# Side-chain substitutions in a nanobody directed at YbeY

The target is the endoribonuclease YbeY from Shouchella clausii.

Target sequence: MIDVELNDEGQFLSSEQLQLVKDVLNHAAQEVSLSQQSEVSVTFTTEEDIHELNREHRGIDRPTDVLSFALNDETSDFDPTFHEELGLPNLLGDIVISVPHVERQAADYGHSFERELAFLVVHGFLHLLGYDHMNEEEEKQMFTKQEEILQSYGLGRSES

Starting nanobody sequence: EVQLVESGGGLVQPGGSLTLSCAASGSNLDILAMAWYRQAPGKKRELVAGIIDDGNIRYADSVKGRFTISRDNAKNSVYLQMNSLRAEDTAVYYCAVLFRSFLTLLHWGQGTLVTVSS

This is the structural model for those sequences.
């Protein structure tokens, strides 16, 4: 079971869509056997905001559909025992979703908005857990895992 | 951008008292935890006291009963009341703040020196 903190200040999503994000991420956590009490944050935002984050934190001056920031991977100031000493949950990190990209990609791929939303949040979640697509083999493994998770949740691709 | 301003350090006699304060400046901060750490010369930095957003408080065993942590949510500030100070409390004290905006970030203050000496 995972605690999902949602930030939708721009009111991009309905309450049902926000619940879908929580439910699919809890399902994903079970599918990867995440046993420790953990927390993840998911923020829904504009193309402009995610563009700035991508430029500032990745050095890539273009928008993207999803970014993932693991809590302890980038700073020399991080104290890995901080969470344990204070009794905090296992904070995995942050996922940032560009809602305009979800809308366009759903239309372009012929998916529902909900299917595309779930796909991107699971993608971000797997990145936080250390899944990666640095090469073609890792990319295939990651996308296969994503589709397995969505299919077992009930949002799989039609087998048409 | 978040800025941390620490104050209240200084020279004090054994048995004396000091209050440390740390204010986090910035708009729309979702503060998850605030803590005080200290580092004496030649030693590792260690937790002194922390408070998390659910209200739970932690103290190092060496300071229990002598130090009190508190926070003021309206000012995004954390305080450490240090009573019955001892020579072994001499250290640089650091404020640490875990907060969330788009990202979850841990920021450290610059540190403030507390010297307990006759």
């Amino acid at each position: 079971m995972i605690d999902v903190e949602l930030n939708d200040e721009g009111q991009f999503l309905s309450s049902e869509q926000l619940q879908l994000v929580k439910d699919v991420l809890n399902h994903a956590a079970q599918e990867v056997s995440l046993s420790q009490q953990s927390e993840v944050s998911v923020t829904f935002t504009t193309e402009e905001d995610i563009h700035e984050l991508n430029r500032e934190h990745r050095g890539i001056d273009r928008p993207t559909d999803v970014l993932s920031f693991a809590l302890n991977d980038e700073t020399s100031d991080f104290d890995p025992t901080f969470h344990e000493e204070l009794g905090l949950p296992n904070l995995l990190g942050d996922i940032v979703i560009s809602v305009p990209h979800v809308e366009r990609q759903a239309a372009d791929y012929g998916h529902s908005f909900e299917r595309e939303l779930a796909f991107l949040v699971v993608h971000g979640f797997l990145h936080l857990l250390g899944y990666d697509h640095m090469n073609e083999e890792e990319e295939k493994q990651m996308f296969t895992k994503q589709e397995e998770i969505l299919q077992s949740y009930g949002l799989g691709r039609s087998e048409s | 951008e978040v800025q941390l301003v620490e104050s209240g350090g200084g020279l004090v006699q054994p048995g004396g008292s000091l209050t440390l304060s740390c204010a986090a400046s910035g708009s729309n901060l979702d503060i998850l935890a605030m803590a005080w750490y200290r580092q004496a010369p030649g030693k590792k930095r260690e937790l002194v006291a922390g408070i998390i957003d659910d209200g739970n408080i932690r103290y190092a065993d060496s300071v229990k009963g002598r130090f009190t942590i508190s926070r003021d949510n309206a000012k995004n500030s954390v305080y450490l009341q240090m009573n019955s100070l001892r020579a072994e409390d001499t250290a640089v004290y650091y404020c640490a703040v875990l907060f969330r905006s788009f990202l979850t970030l841990l920021h450290w203050g610059q540190g403030t020196l507390v010297t307990v000496s006759s």

All structures are computer models, and the effects on binding are predicted from them rather than measured.

1. The first candidate carries the nanobody mutations p.Ile52Met in CDR2 and p.Leu98Ile in CDR3, and predicted affinity rises. Met52 keeps target Leu88 and exchanges Leu86 for Pro89, while Ile98 reaches target Phe78 as well as Phe82. Broader hydrophobic packing may explain the gain, though neither mutation is isolated. This candidate becomes the working design.

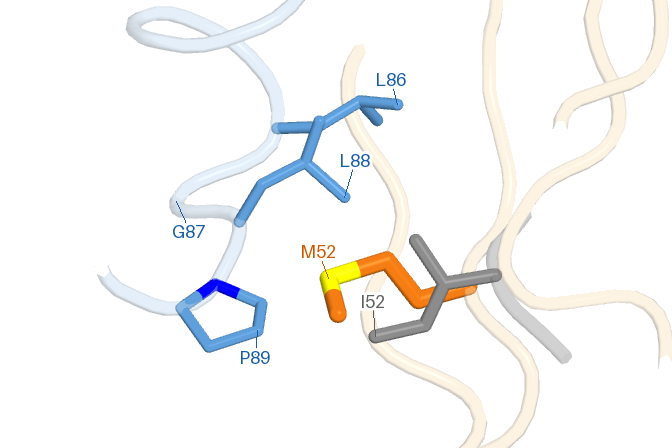
Mutation p.Ile52Met beside target Leu86, Leu88 and Pro89, with the old side chain gray, the new one orange and target residues blue. These views use one predicted model apiece and draw its polar contacts as dashes; a bond that most other predictions lack is treated as absent in the text.

2. With p.Met52Thr and the CDR3 mutation p.Leu106Tyr, the modelled interaction gets much weaker. Tyr106 gains packing against target Phe78 and Phe82 and a hydrogen bond to His83, but the shorter Thr52 loses target Pro89. Binder Ser101 also loses backbone hydrogen bonds to target Asn7 and Ser41, which may outweigh the tyrosine's gains.

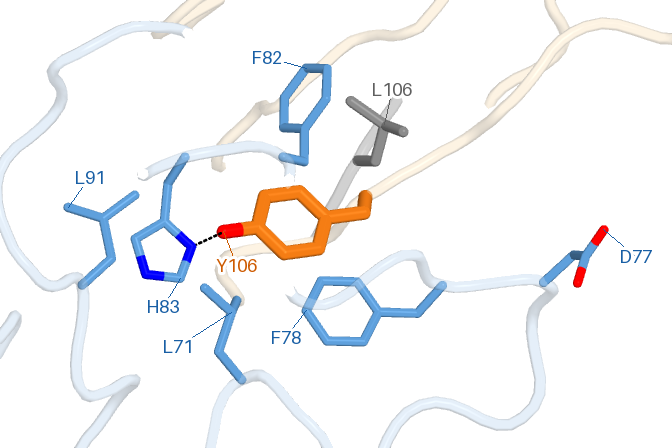
Mutation p.Leu106Tyr with target Phe78, Phe82 and His83.

3. Pairing p.Arg58Ala in CDR2 with p.Thr104Ser in CDR3 is strongly disfavored by the calculation. Alanine gives up the arginine's hydrogen bond to the backbone of target Glu85. Ser104 still hydrogen-bonds to target Asp94 but no longer packs against it or Leu71, plausibly because it lacks threonine's methyl group.

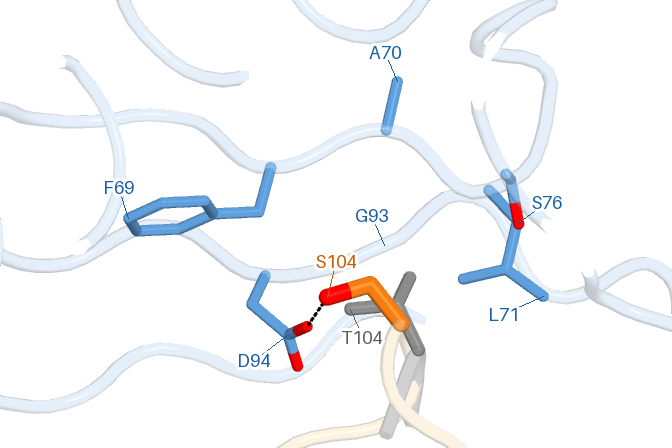
Mutation p.Thr104Ser with target Phe69, Leu71 and Asp94.

4. When p.Ala33Val in CDR1 accompanies p.Leu103Gln in CDR3, predicted affinity increases. The larger Val33 rests against target Leu86, which alanine only grazes. Gln103 leaves target Glu39 and Val40, retains Ser41, Leu91 and Asp94, and adds a backbone hydrogen bond to His83. Binder Arg100 also gains a salt bridge to target Glu5. Either mutation could be responsible, and both enter the working design.

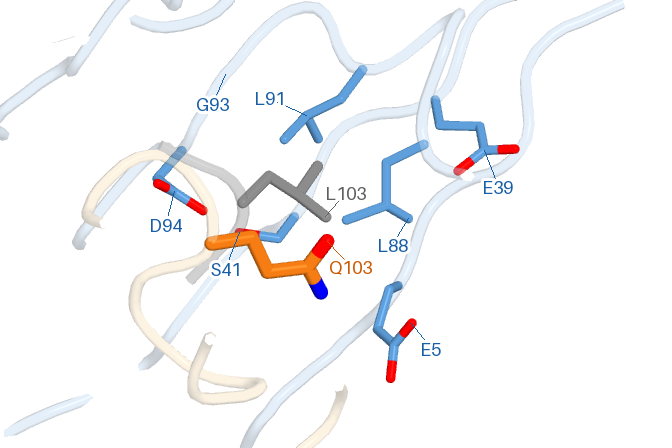
Mutation p.Leu103Gln with target Glu39, Ser41, Leu91 and Asp94.

5. Together, p.Met52Thr and the CDR3 mutation p.Phe102Arg are predicted to destabilize the complex greatly. Binder Phe102 lies against target Leu53, His57, Phe69 and Asp94, whereas arginine keeps only Leu53. Neither its new salt bridge to target Asp49 nor the packing of Thr52 against target Leu86 and Leu88 appears to compensate for the missing ring.

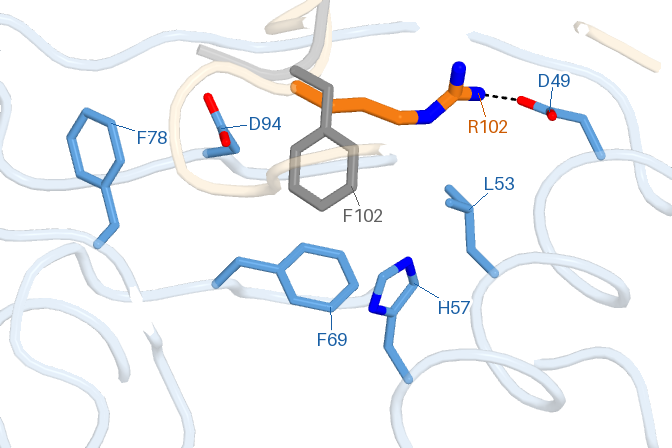
Mutation p.Phe102Arg with target Asp49, Leu53, His57 and Phe69.

6. Combining p.Arg58Ala with p.Phe102Arg makes predicted affinity fall sharply. Arg102 again retains only target Leu53, and Ala58 trades target Gly87 for Glu85. The nanobody shifts, and its framework residue Tyr37 loses target Phe82, Glu85 and Leu86, so the cost may extend beyond the mutated sites.

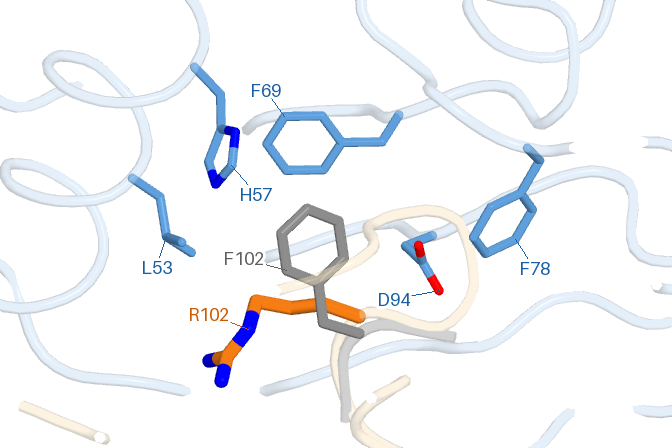
Mutation p.Phe102Arg with target Leu53, His57 and Phe69.

7. The candidate bearing p.Phe102Arg and p.Leu106Tyr has a far weaker modelled interaction. Where Leu106 meets only target Phe82, tyrosine adds Phe78 and hydrogen bonds to His83. Arg102, however, merely brushes the target, suggesting that extra contact at position 106 cannot replace the phenylalanine's packing.

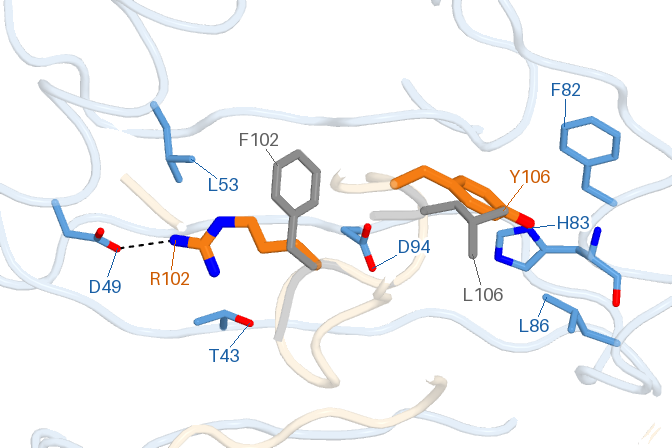
Mutations p.Phe102Arg and p.Leu106Tyr with target Leu53, Phe82, His83 and Asp94.

8. For p.Phe102Arg with p.Thr104Ser, predicted affinity decreases steeply. Neither new residue can be placed reliably in the model, so contacts cannot explain this result.

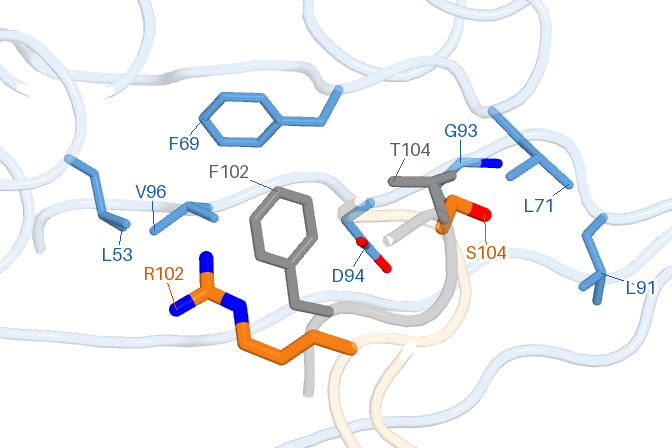
Mutations p.Thr104Ser and p.Phe102Arg with target Leu53, Phe69, Leu71 and Asp94.

9. Introducing p.Asn28Thr in CDR1 alongside p.Phe102Arg is disfavored by the calculation. Binder position 28 goes from a glancing contact with target Glu9 to no lasting contact. Here Arg102 preserves packing against target Leu53, His57 and Phe69 and hydrogen-bonds to His57, which may explain why the penalty is smaller than in the earlier Arg102 candidates.

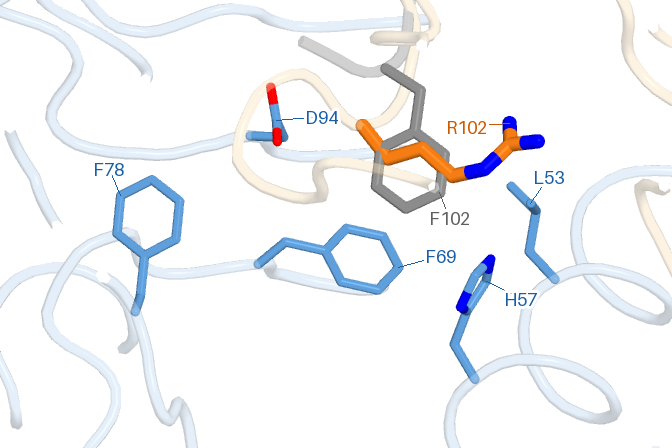
Mutation p.Phe102Arg with target Leu53, His57, Phe69 and Asp94.

10. Mutations p.Thr104Ser and p.Leu106Tyr leave the modelled interaction much weaker. Serine maintains hydrogen bonding to target Asp94 and adds a bond to the Phe69 backbone, but loses threonine's packing against Leu71, Phe78, Gly93 and Asp94. Tyr106, like leucine, meets only target Phe82. The new polar contact seems a poor substitute for a close fit.

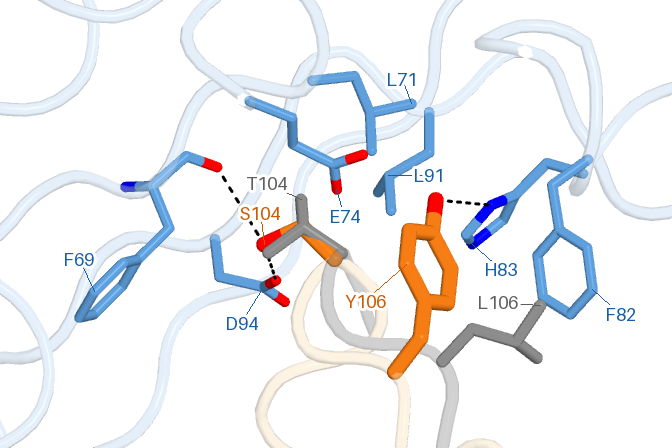
Mutations p.Thr104Ser and p.Leu106Tyr with target Phe69, Leu71, Phe82 and Asp94.

11. With the reversion p.Gln103Leu and p.Thr104Ser, predicted affinity falls. Leu103 contacts target Glu39 and Val40 instead of Ser41 and Leu91, and packing at position 104 shrinks to target Phe69. Both positions lose their backbone hydrogen bonds to target His83, which may loosen the loop's hold.

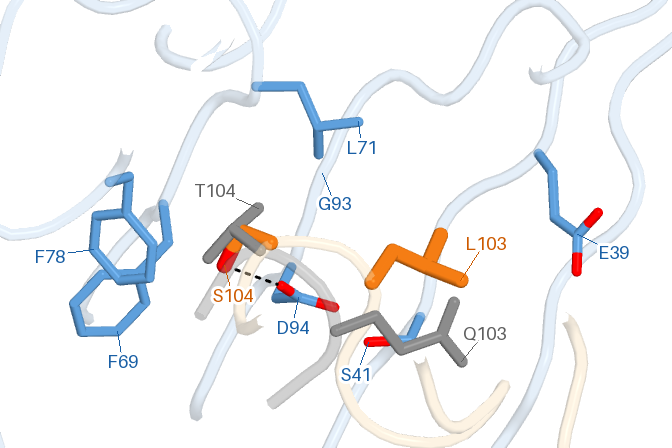
Mutations p.Thr104Ser and p.Gln103Leu with target Glu39, Ser41, Phe69 and Asp94.

12. The adjacent CDR3 mutations p.Leu105Thr and p.Leu106Glu are predicted to destabilize the complex markedly. Thr105 scarcely reaches target Phe78, against which leucine packs. Glu106 keeps target Phe82 and hydrogen-bonds to the Asp79 backbone, but sits near that residue's negative charge. Lost hydrophobic contact and charge repulsion are both plausible causes.

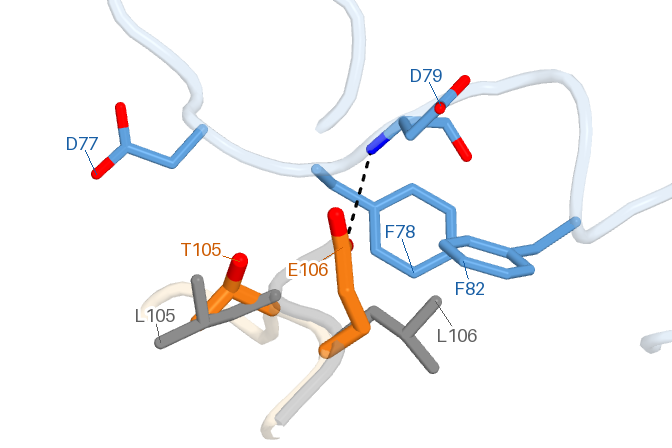
Mutations p.Leu106Glu and p.Leu105Thr with target Phe78, Asp79 and Phe82, the old binder superimposed on the new pose.

13. A candidate with p.Arg100His and p.Gln103Tyr, both in CDR3, is heavily disfavored by the calculation. Histidine forfeits arginine's salt bridge to target Glu5 and its backbone hydrogen bond to Asn7. Tyr103 keeps glutamine's partners and adds target Glu39 and Val40, while binder Phe102 loses target His57. The losses apparently outweigh the additions.

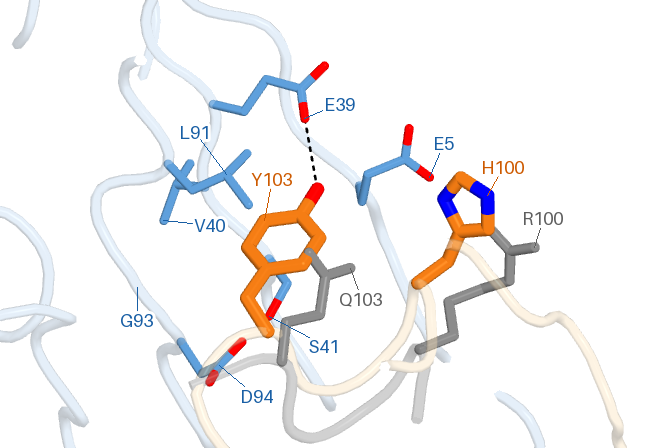
Mutations p.Gln103Tyr and p.Arg100His with target Glu5, Glu39, Val40 and Ser41.

14. When p.Arg100His is paired with p.Phe102Ala, predicted affinity decreases greatly. His100 hydrogen-bonds to target Glu5 but forms no salt bridge, as expected of a mostly uncharged side chain. Ala102 loses target Leu53, His57 and Phe69 and hardly reaches Asp94. The missing charge and the missing ring may both contribute.

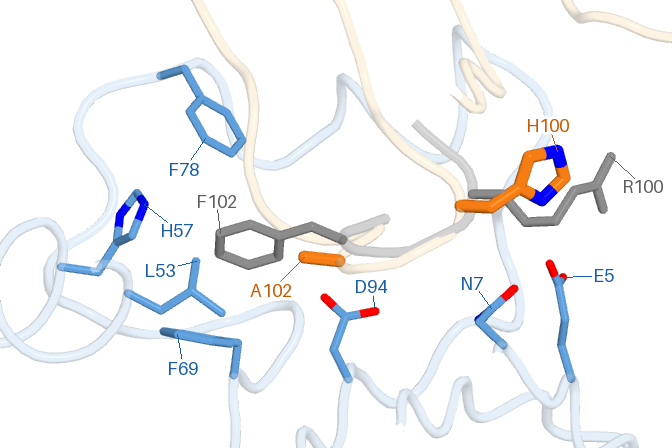
Mutations p.Arg100His and p.Phe102Ala with target Glu5, Leu53, His57 and Phe69.

15. With p.Arg100Gly and p.Ser101Val in CDR3, the modelled interaction gets far weaker. Glycine keeps none of arginine's contacts with target Glu5 and Asn7, and may make the loop more flexible. Val101 still lies against target Asn7 but lacks serine's backbone hydrogen bond to Thr43.

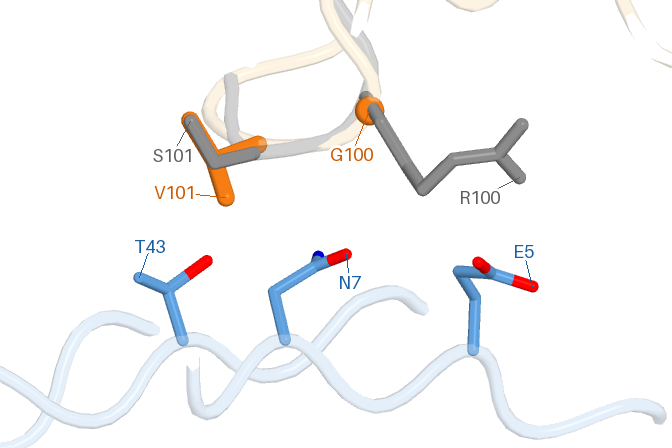
Mutations p.Ser101Val and p.Arg100Gly with target Glu5, Asn7 and Thr43.

The best design overall is candidate 4, which carries p.Ala33Val, p.Ile52Met, p.Leu98Ile and p.Leu103Gln. The calculation strongly favors it over the starting nanobody, and its interface is modelled with moderate confidence.

Final sequence: EVQLVESGGGLVQPGGSLTLSCAASGSNLDILVMAWYRQAPGKKRELVAGIMDDGNIRYADSVKGRFTISRDNAKNSVYLQMNSLRAEDTAVYYCAVIFRSFQTLLHWGQGTLVTVSS

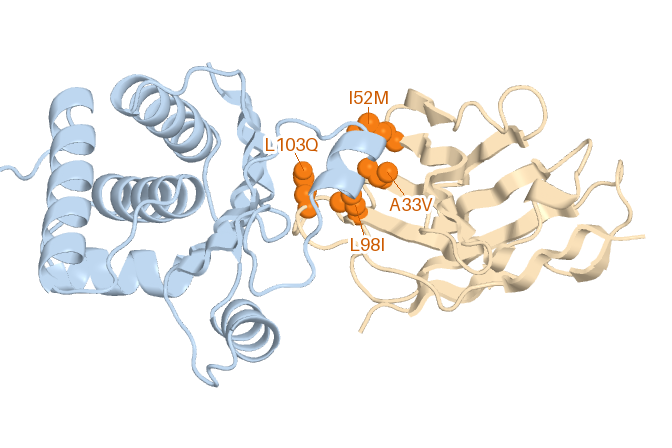
The final complex, with YbeY pale blue, the nanobody pale orange and side chains that differ from the start as orange spheres.

The predictions favor a binder anchored by CDR3. They prefer positively charged Arg100 opposite target Glu5, small Ser101 beside target Asn7 and Thr43, and aromatic Phe102 against target Leu53, His57 and Phe69. Polar Gln103 and branched Thr104 combine close packing with backbone hydrogen bonds to target His83 and Asp94. Hydrophobic Leu105 and Leu106 cover target Phe78 and Phe82, while binder Leu32, Val33 and Tyr37 extend the nonpolar contact across target Phe82, Leu86 and Leu88.

The calculation disfavors candidates that replace binder Arg100 or Phe102, trim Thr104 to serine, or put tyrosine or glutamate at position 106, as well as those with Thr52 or Ala58. Because every candidate changes two residues, these individual preferences remain inferences. Across the series, new hydrogen bonds or salt bridges are not enough to raise predicted affinity when the packing at positions 102 or 104 is sacrificed.